Nanobody design against NosA

The target was the type III export apparatus protein NosA from Vibrionaceae.

Target sequence: MLDQMMKSLAVTLGVEDFIASNNGSYDIEVDQMSLTIRKQSSWLVWETVLPFQFEQHLNYQQEQALKHCMQLSLKTLRNAQSTLTVDHNNQLMVQGKMSMVNAAQEEFYSQLSQHVNLVAQFSDLLEHQSVNHSVNHRVWIP

Starting nanobody, numbered sequentially along the chain: QVQLQESGGGLVQAGGSLRLSCAASGNPSSLAIMGWYRQAPGKEREFVAAINIFGGTNYADSVKGRFTISRDNAKNTVYLQMNSLKPEDTAVYYCASSRGDYWGQGTQVTVSS

Here is the predicted structure of the unmutated complex.
Amino acid sequence: MLDQMMKSLAVTLGVEDFIASNNGSYDIEVDQMSLTIRKQSSWLVWETVLPFQFEQHLNYQQEQALKHCMQLSLKTLRNAQSTLTVDHNNQLMVQGKMSMVNAAQEEFYSQLSQHVNLVAQFSDLLEHQSVNHSVNHRVWIP
Amino acid sequence: QVQLQESGGGLVQAGGSLRLSCAASGNPSSLAIMGWYRQAPGKEREFVAAINIFGGTNYADSVKGRFTISRDNAKNTVYLQMNSLKPEDTAVYYCASSRGDYWGQGTQVTVSS
């Protein structure tokens, strides 16, 4: 169950228990990143909304930032379950999922870890491209 | 906001070890990513290692196998264990967080031959 997985996560991280919302989802705010974790049918789903709203007209900087995010997403395709997508409000987001049927706590931690790194990389690309400066040394890599 | 304080730097002979610490204070809930950069005189600042809130690590190729990053989320503290130190590891080591939004003042690491 999600609740037990979240309790185990809090113990492993050495932090206080996470509190579920009324609908059973978990909303975690970490510094400048939001993370929502929920059950949807037989899937465990986690997601972060990115600061990029699709509008009818995108300027050059927005188009370049989006292009770089899509290139990064392609490079990580076989390693991460988290992917770049767009929600019903035309907001860019990163969403991942795994089956609850055989969910392992270790795999859950690994996927959340990859998700956090991807969100940080996407956020850097979206923020720094709008200023038109070199940003290649501020992204957490290898 | 958030303040980062490094400690543990110093002078060490080649082949030796040092352990750096970085404590975050101020008003952080938890920092998503914390890590280390370093800067040698006349060079650009370079990435060394990072660890996220869920324990995932990344290392520069030049330090893989020699350096180990770890963190204690309850203390908002990150550690860098540096083994098998080389003269080329000589630099000011900076703690950083949140994709480089917060930086410490740096701690000098000097590796003599």

All structures and binding effects here are computed estimates that only experiments could confirm.

Round 1. The swap N52->Q in CDR2 was predicted to weaken binding to the target greatly. The binder's N52 had rested against the target's helical residue S113, hydrogen bonding to its backbone and side chain and to N117. Glutamine gave no reliable binding pose. It keeps the amide but holds it one carbon farther out, which suggests that these bonds depended on exact reach.

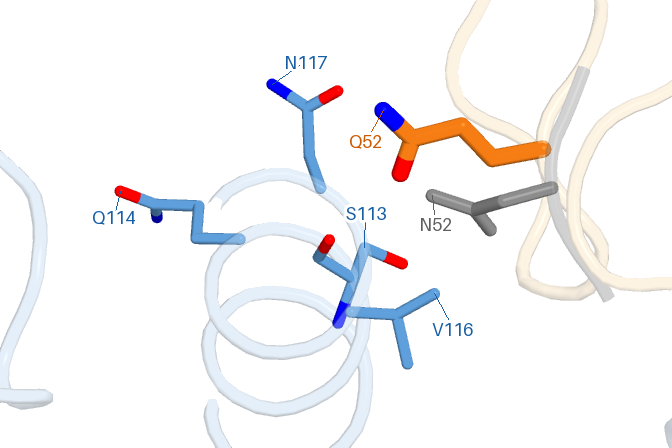
N52->Q beside S113, V116 and N117, with the old side chain gray, the new one orange and target residues blue. Each close-up shows one of several predicted models, with close polar atoms joined by dashes; only those that persist from model to model count as bonds in the text.

Round 2. Carrying G56->Y in CDR2, the modelled complex appeared less stable than the best design so far. The glycine backbone had hydrogen bonded to the target's S113, whereas tyrosine merely lay against that residue. The binder shifted, gaining contacts with the target's V30 and L13 but losing packing against D31, V116 and I141. The ring was probably too bulky to fit without displacing the binder.

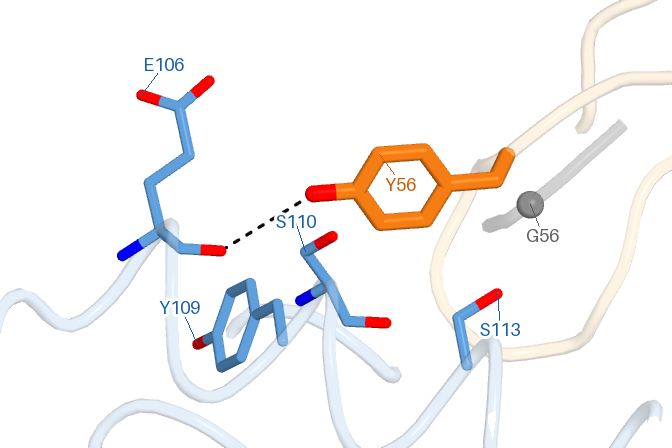
G56->Y near the target's Y109, S110 and S113.

Round 3. The variant with L31->R and G35->Y, both in CDR1, showed reduced predicted binding. The binder's L31 had leaned on the target's D31, and G35 had grazed the target's W140. Arginine might have paired with the aspartate, but no dependable pose emerged. Crowding by the tyrosine or a poor fit of the arginine could each have been responsible.

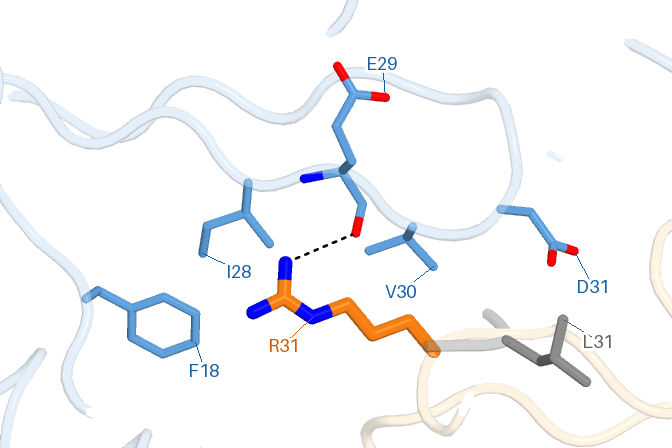
L31->R near the target's E29, V30 and D31.

Round 4. With F54->S in CDR2 and G100->I in CDR3, the nanobody seemed in the model to bind far less strongly than the best design so far. F54 had covered a largely hydrophobic patch formed by the target's L9, L13, L112, S113 and V116, while G100 had only brushed R138 and W140. The variant could not be placed with confidence. Serine offers little to such a patch, but replacing a flexible glycine with branched isoleucine may have mattered as much.

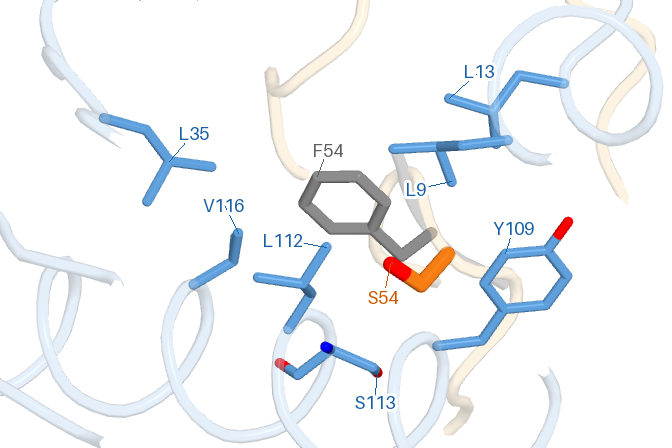
F54->S, laid onto the earlier design's pose, with the target's L9, L13, L112 and V116.

Round 5. R99->E in CDR3 sharply weakened predicted binding. The arginine had lain along the target's A120, S123 and D124 and formed salt bridges with D124 and E127. With glutamate, no convincing pose remained. Reversing the charge presumably turned attraction to this acidic stretch into repulsion.

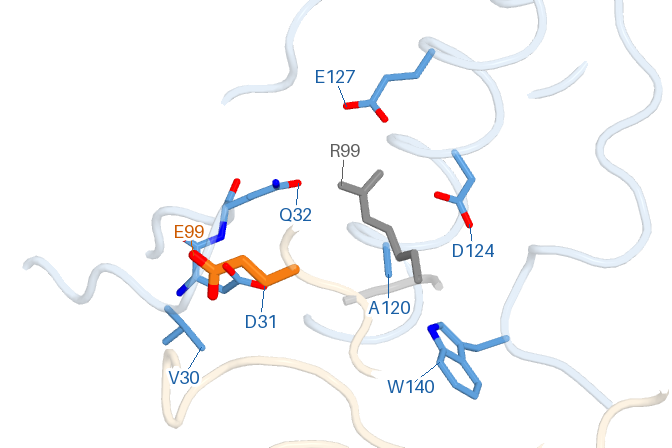
R99->E, laid onto the earlier design's pose, near the target's A120, D124 and E127.

Round 6. Carrying M34->Y in CDR1 and F54->V in CDR2, the computed complex appeared about as stable as the best design so far, and neither swap was kept. M34 had hardly reached the target's W140, and tyrosine made no lasting contact. Valine gave up the ring's leucine contacts and sat against the target's Y109 and S113. The binder's I33 gained contacts with the target's V30 and D31, perhaps offsetting losses at binder positions 31, 56 and 99. In this pairing, at least, a smaller hydrophobic residue could stand in for F54.

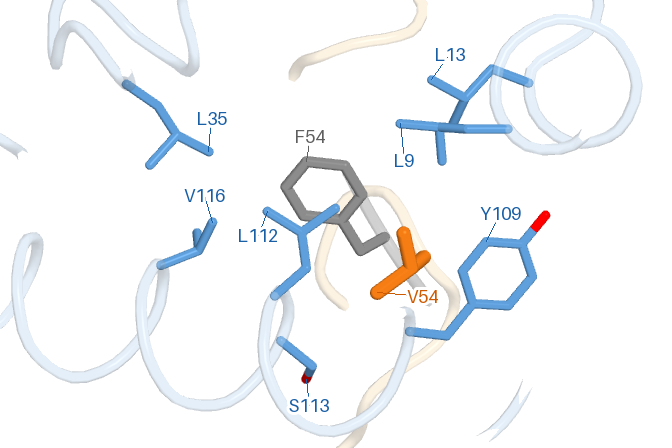
F54->V with the target's L9, L13, Y109 and S113.

Round 7. The variant with D101->L and Y102->V in CDR3 showed poorer predicted binding. D101 had hydrogen bonded to the target's Q32, while leucine, unable to make that bond, only skimmed Q32, N136 and R138. Neither residue at binder position 102 touched the target consistently. Among other losses, the binder's R99 gave up its salt bridge to E127, so the pair may have unsettled the loop as well as removing a polar contact.

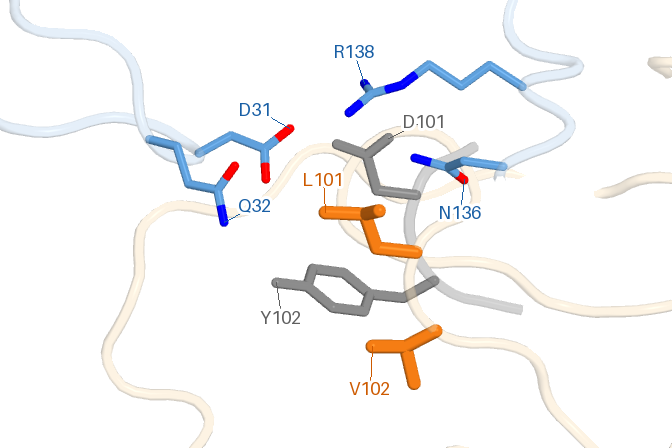
D101->L and Y102->V with the target's Q32, N136 and R138.

Round 8. The A96->W variant, altered at the base of CDR3, seemed by prediction to bind less strongly than the best design so far. Alanine had been in marginal contact with the target's W140, and the much larger tryptophan found no stable partner. The binder's I33 came away from the target's V116, and R99 lost S123 and its salt bridge to D124. The added bulk probably disturbed neighboring contacts.

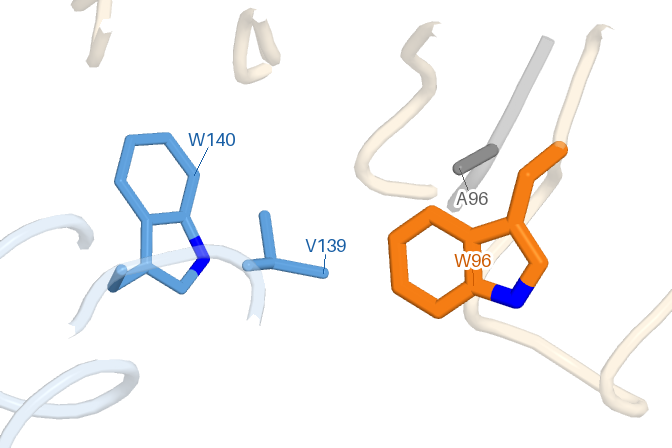
A96->W near the target's V139 and W140.

Round 9. N52->Y in CDR2 was predicted to weaken binding severely. In place of the asparagine's hydrogen bonds to the target's S113 and N117, tyrosine yielded no trustworthy pose. Together with the glutamine result, this suggested a tight polar site suited to a short amide.

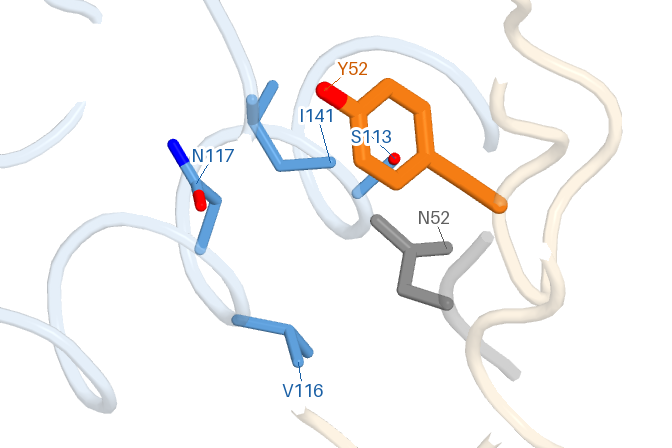
N52->Y with the target's S113, V116 and N117.

Round 10. Carrying G35->S in CDR1 and G100->D in CDR3, the modelled complex appeared far less stable than the best design so far. Both glycines had lightly touched the target's W140, and G100 also R138. The variant had no well-defined pose, a loss that such faint contacts do not explain. Either glycine may have supplied space or a backbone shape that other residues could not.

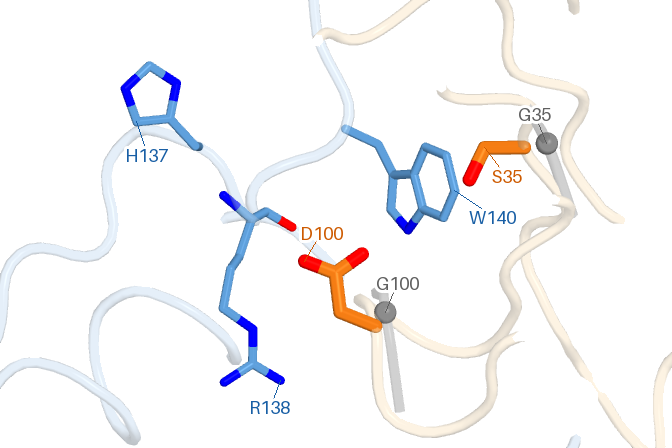
G100->D and G35->S, laid onto the earlier design's pose, near the target's H137, R138 and W140.

Round 11. The variant with F54->G in CDR2 and G100->D in CDR3 showed greatly reduced predicted binding. Glycine left no side chain to cover the target's patch around L9, L13 and L112, aspartate added bulk and charge beside R138 and W140, and no reliable pose was found. Every large loss involving binder position 54 had also replaced G100, so the two effects could not be separated.

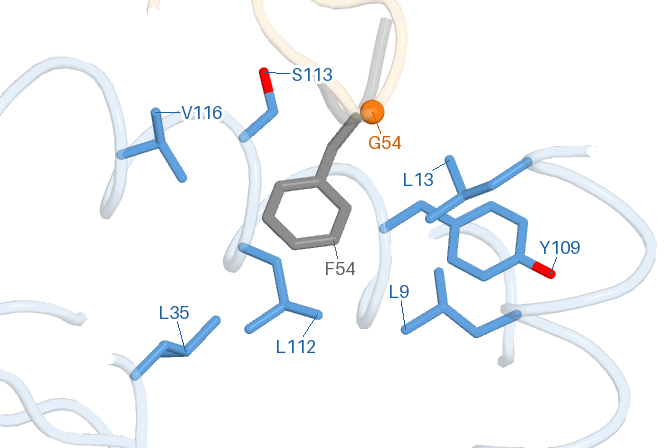
F54->G, laid onto the earlier design's pose, with the target's L9, L13, L112 and V116.

Round 12. With S29->L in CDR1 and S98->A in CDR3, the nanobody seemed in the model to bind far more strongly than the best design so far, and both swaps were carried forward. S29 had scarcely met the target's E29, whereas leucine nestled against V15 and F18 and formed a backbone-to-backbone hydrogen bond with D31. Alanine gave up the hydrogen bond from S98 to the target's D31 and only grazed R138 and V139. The binder's P28 also reached the target's V15, and the L31 backbone bonded to D31. Hydrophobic anchoring of CDR1 was a plausible cause of the gain, although neither swap was tested alone.

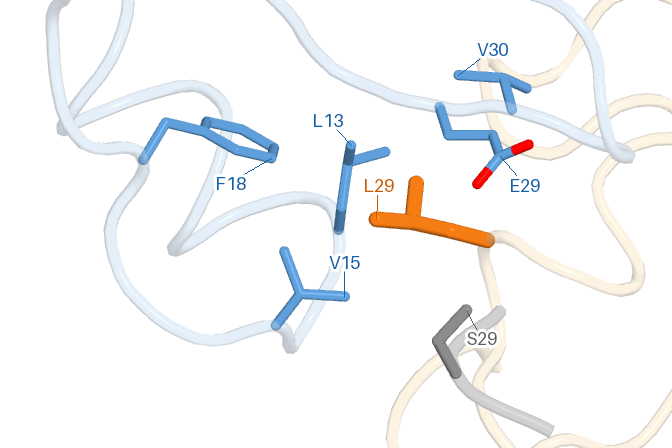
S29->L with the target's L13, V15 and F18, the old binder laid onto the new pose.

Round 13. S30->N in CDR1 together with I53->V in CDR2 greatly weakened predicted binding. S30 had only brushed the target's D31, while asparagine bonded to the backbone of L13 and G14 and touched V15. Shortening I53 exchanged its contact with the target's L13 for one with V30. The binder shifted, separating P28 from the target's V15 and breaking the backbone bonds from its L29 and L31 to D31. The new contacts apparently did not make up for the CDR1 arrangement they displaced.

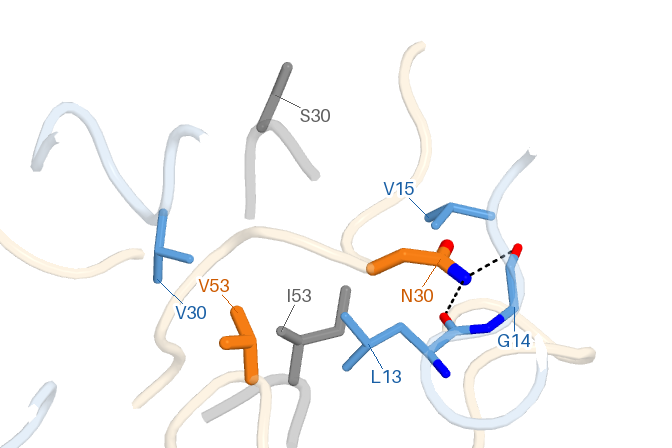
S30->N and I53->V with the target's L13, G14, V15 and V30, the old binder laid onto the new pose.

Round 14. Carrying S30->L and I33->E in CDR1, the computed complex appeared much less stable than the best design so far. S30 had contributed little direct contact, but I33 had rested on the target's V116 and bonded through its backbone to D31. The variant gave no credible pose. A negative charge between a valine and an aspartate would probably be costly, though the larger residue at binder position 30 may also have interfered.

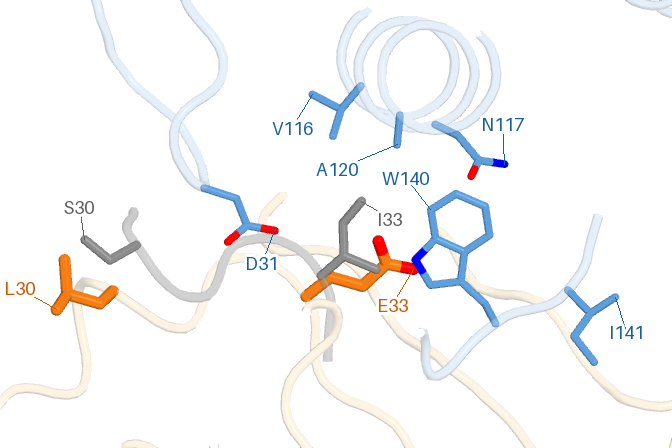
I33->E and S30->L with the target's D31, V116 and W140.

Round 15. The variant with P28->F and I33->F in CDR1 showed reduced predicted binding. Phenylalanine at position 28 touched the target's V15, as proline had. At position 33 the ring kept V116 and also reached the target's M33, A120 and W140. However, the backbone bonds from binder residues 31 to 33 to the target's D31 disappeared. The broader packing may have come at the expense of loop shape, through either the larger ring or the loss of rigid proline.

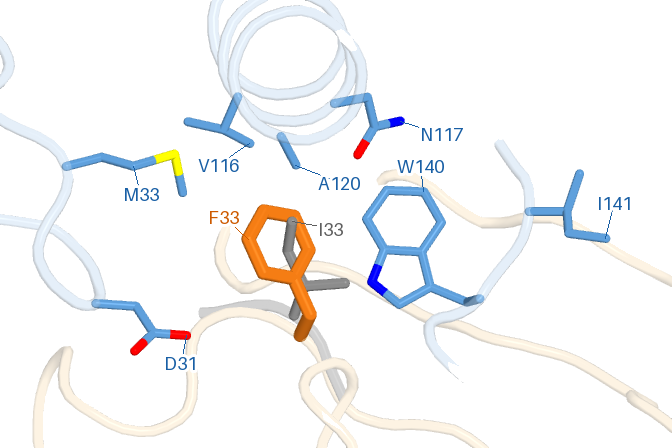
I33->F with the target's D31, M33, V116, A120 and W140.

Round 16. The G56->D variant, altered in CDR2, seemed by prediction to bind more strongly than the best design so far, and the swap was kept. The glycine's backbone bond to the target's S113 gave way to a hydrogen bond from aspartate to N117 and packing against W140. The binder's F54 gained the target's Y109 and lost V116, while A32 and N52 lost some packing. Unlike tyrosine earlier, aspartate was probably compact enough to fit while supplying a polar partner for N117.

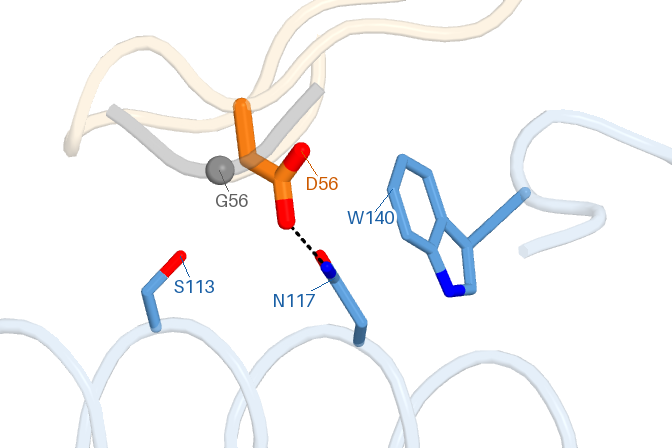
G56->D with the target's S113, N117 and W140.

The best design overall combined S29->L, S98->A and G56->D. It had a confidently modelled interface and was predicted to bind far better than the starting nanobody.

Final sequence: QVQLQESGGGLVQAGGSLRLSCAASGNPLSLAIMGWYRQAPGKEREFVAAINIFGDTNYADSVKGRFTISRDNAKNTVYLQMNSLKPEDTAVYYCASARGDYWGQGTQVTVSS

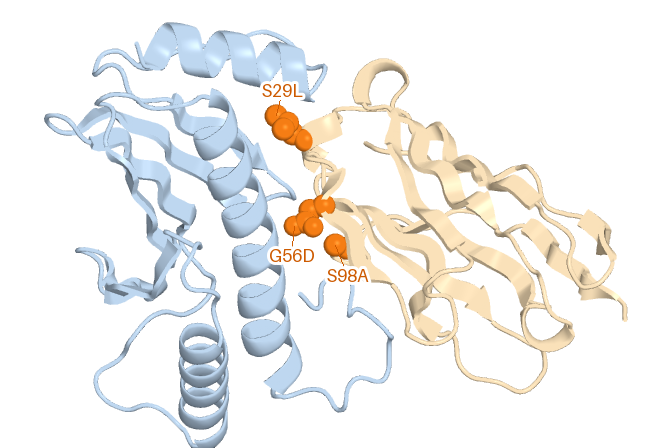
The final complex, with the target pale blue, the binder pale orange and the side chains that differ from the start as orange spheres.

The predictions favored a binder that covered the target's hydrophobic patches while keeping its polar contacts aligned. In CDR1, this meant P28 and a hydrophobic L29 against the target's V15, with the leucine also on F18, and I33 on V116. The backbone of binder residues 29, 31 and 32 bonded to the target's D31. In CDR2, I53 and F54 covered the target's surface around L13, though valine at 54 was tolerated in one pairing. Short polar side chains suited the neighboring site, with N52 bonding to the target's S113 and N117, and D56 to N117. In CDR3, a positive R99 paired with the target's E127. The binder's Y37, F47 and N58 added contacts with the target's V139 and I141.

The predictions disfavored longer side chains at binder position 52, large aromatics at 56 or 96, and a negative charge at 99. Variants replacing S30, I33, G35, G100 or D101 also fared worse, although always alongside another swap. Added contacts were not favored when they came with the loss of CDR1's backbone bonds to the target's D31.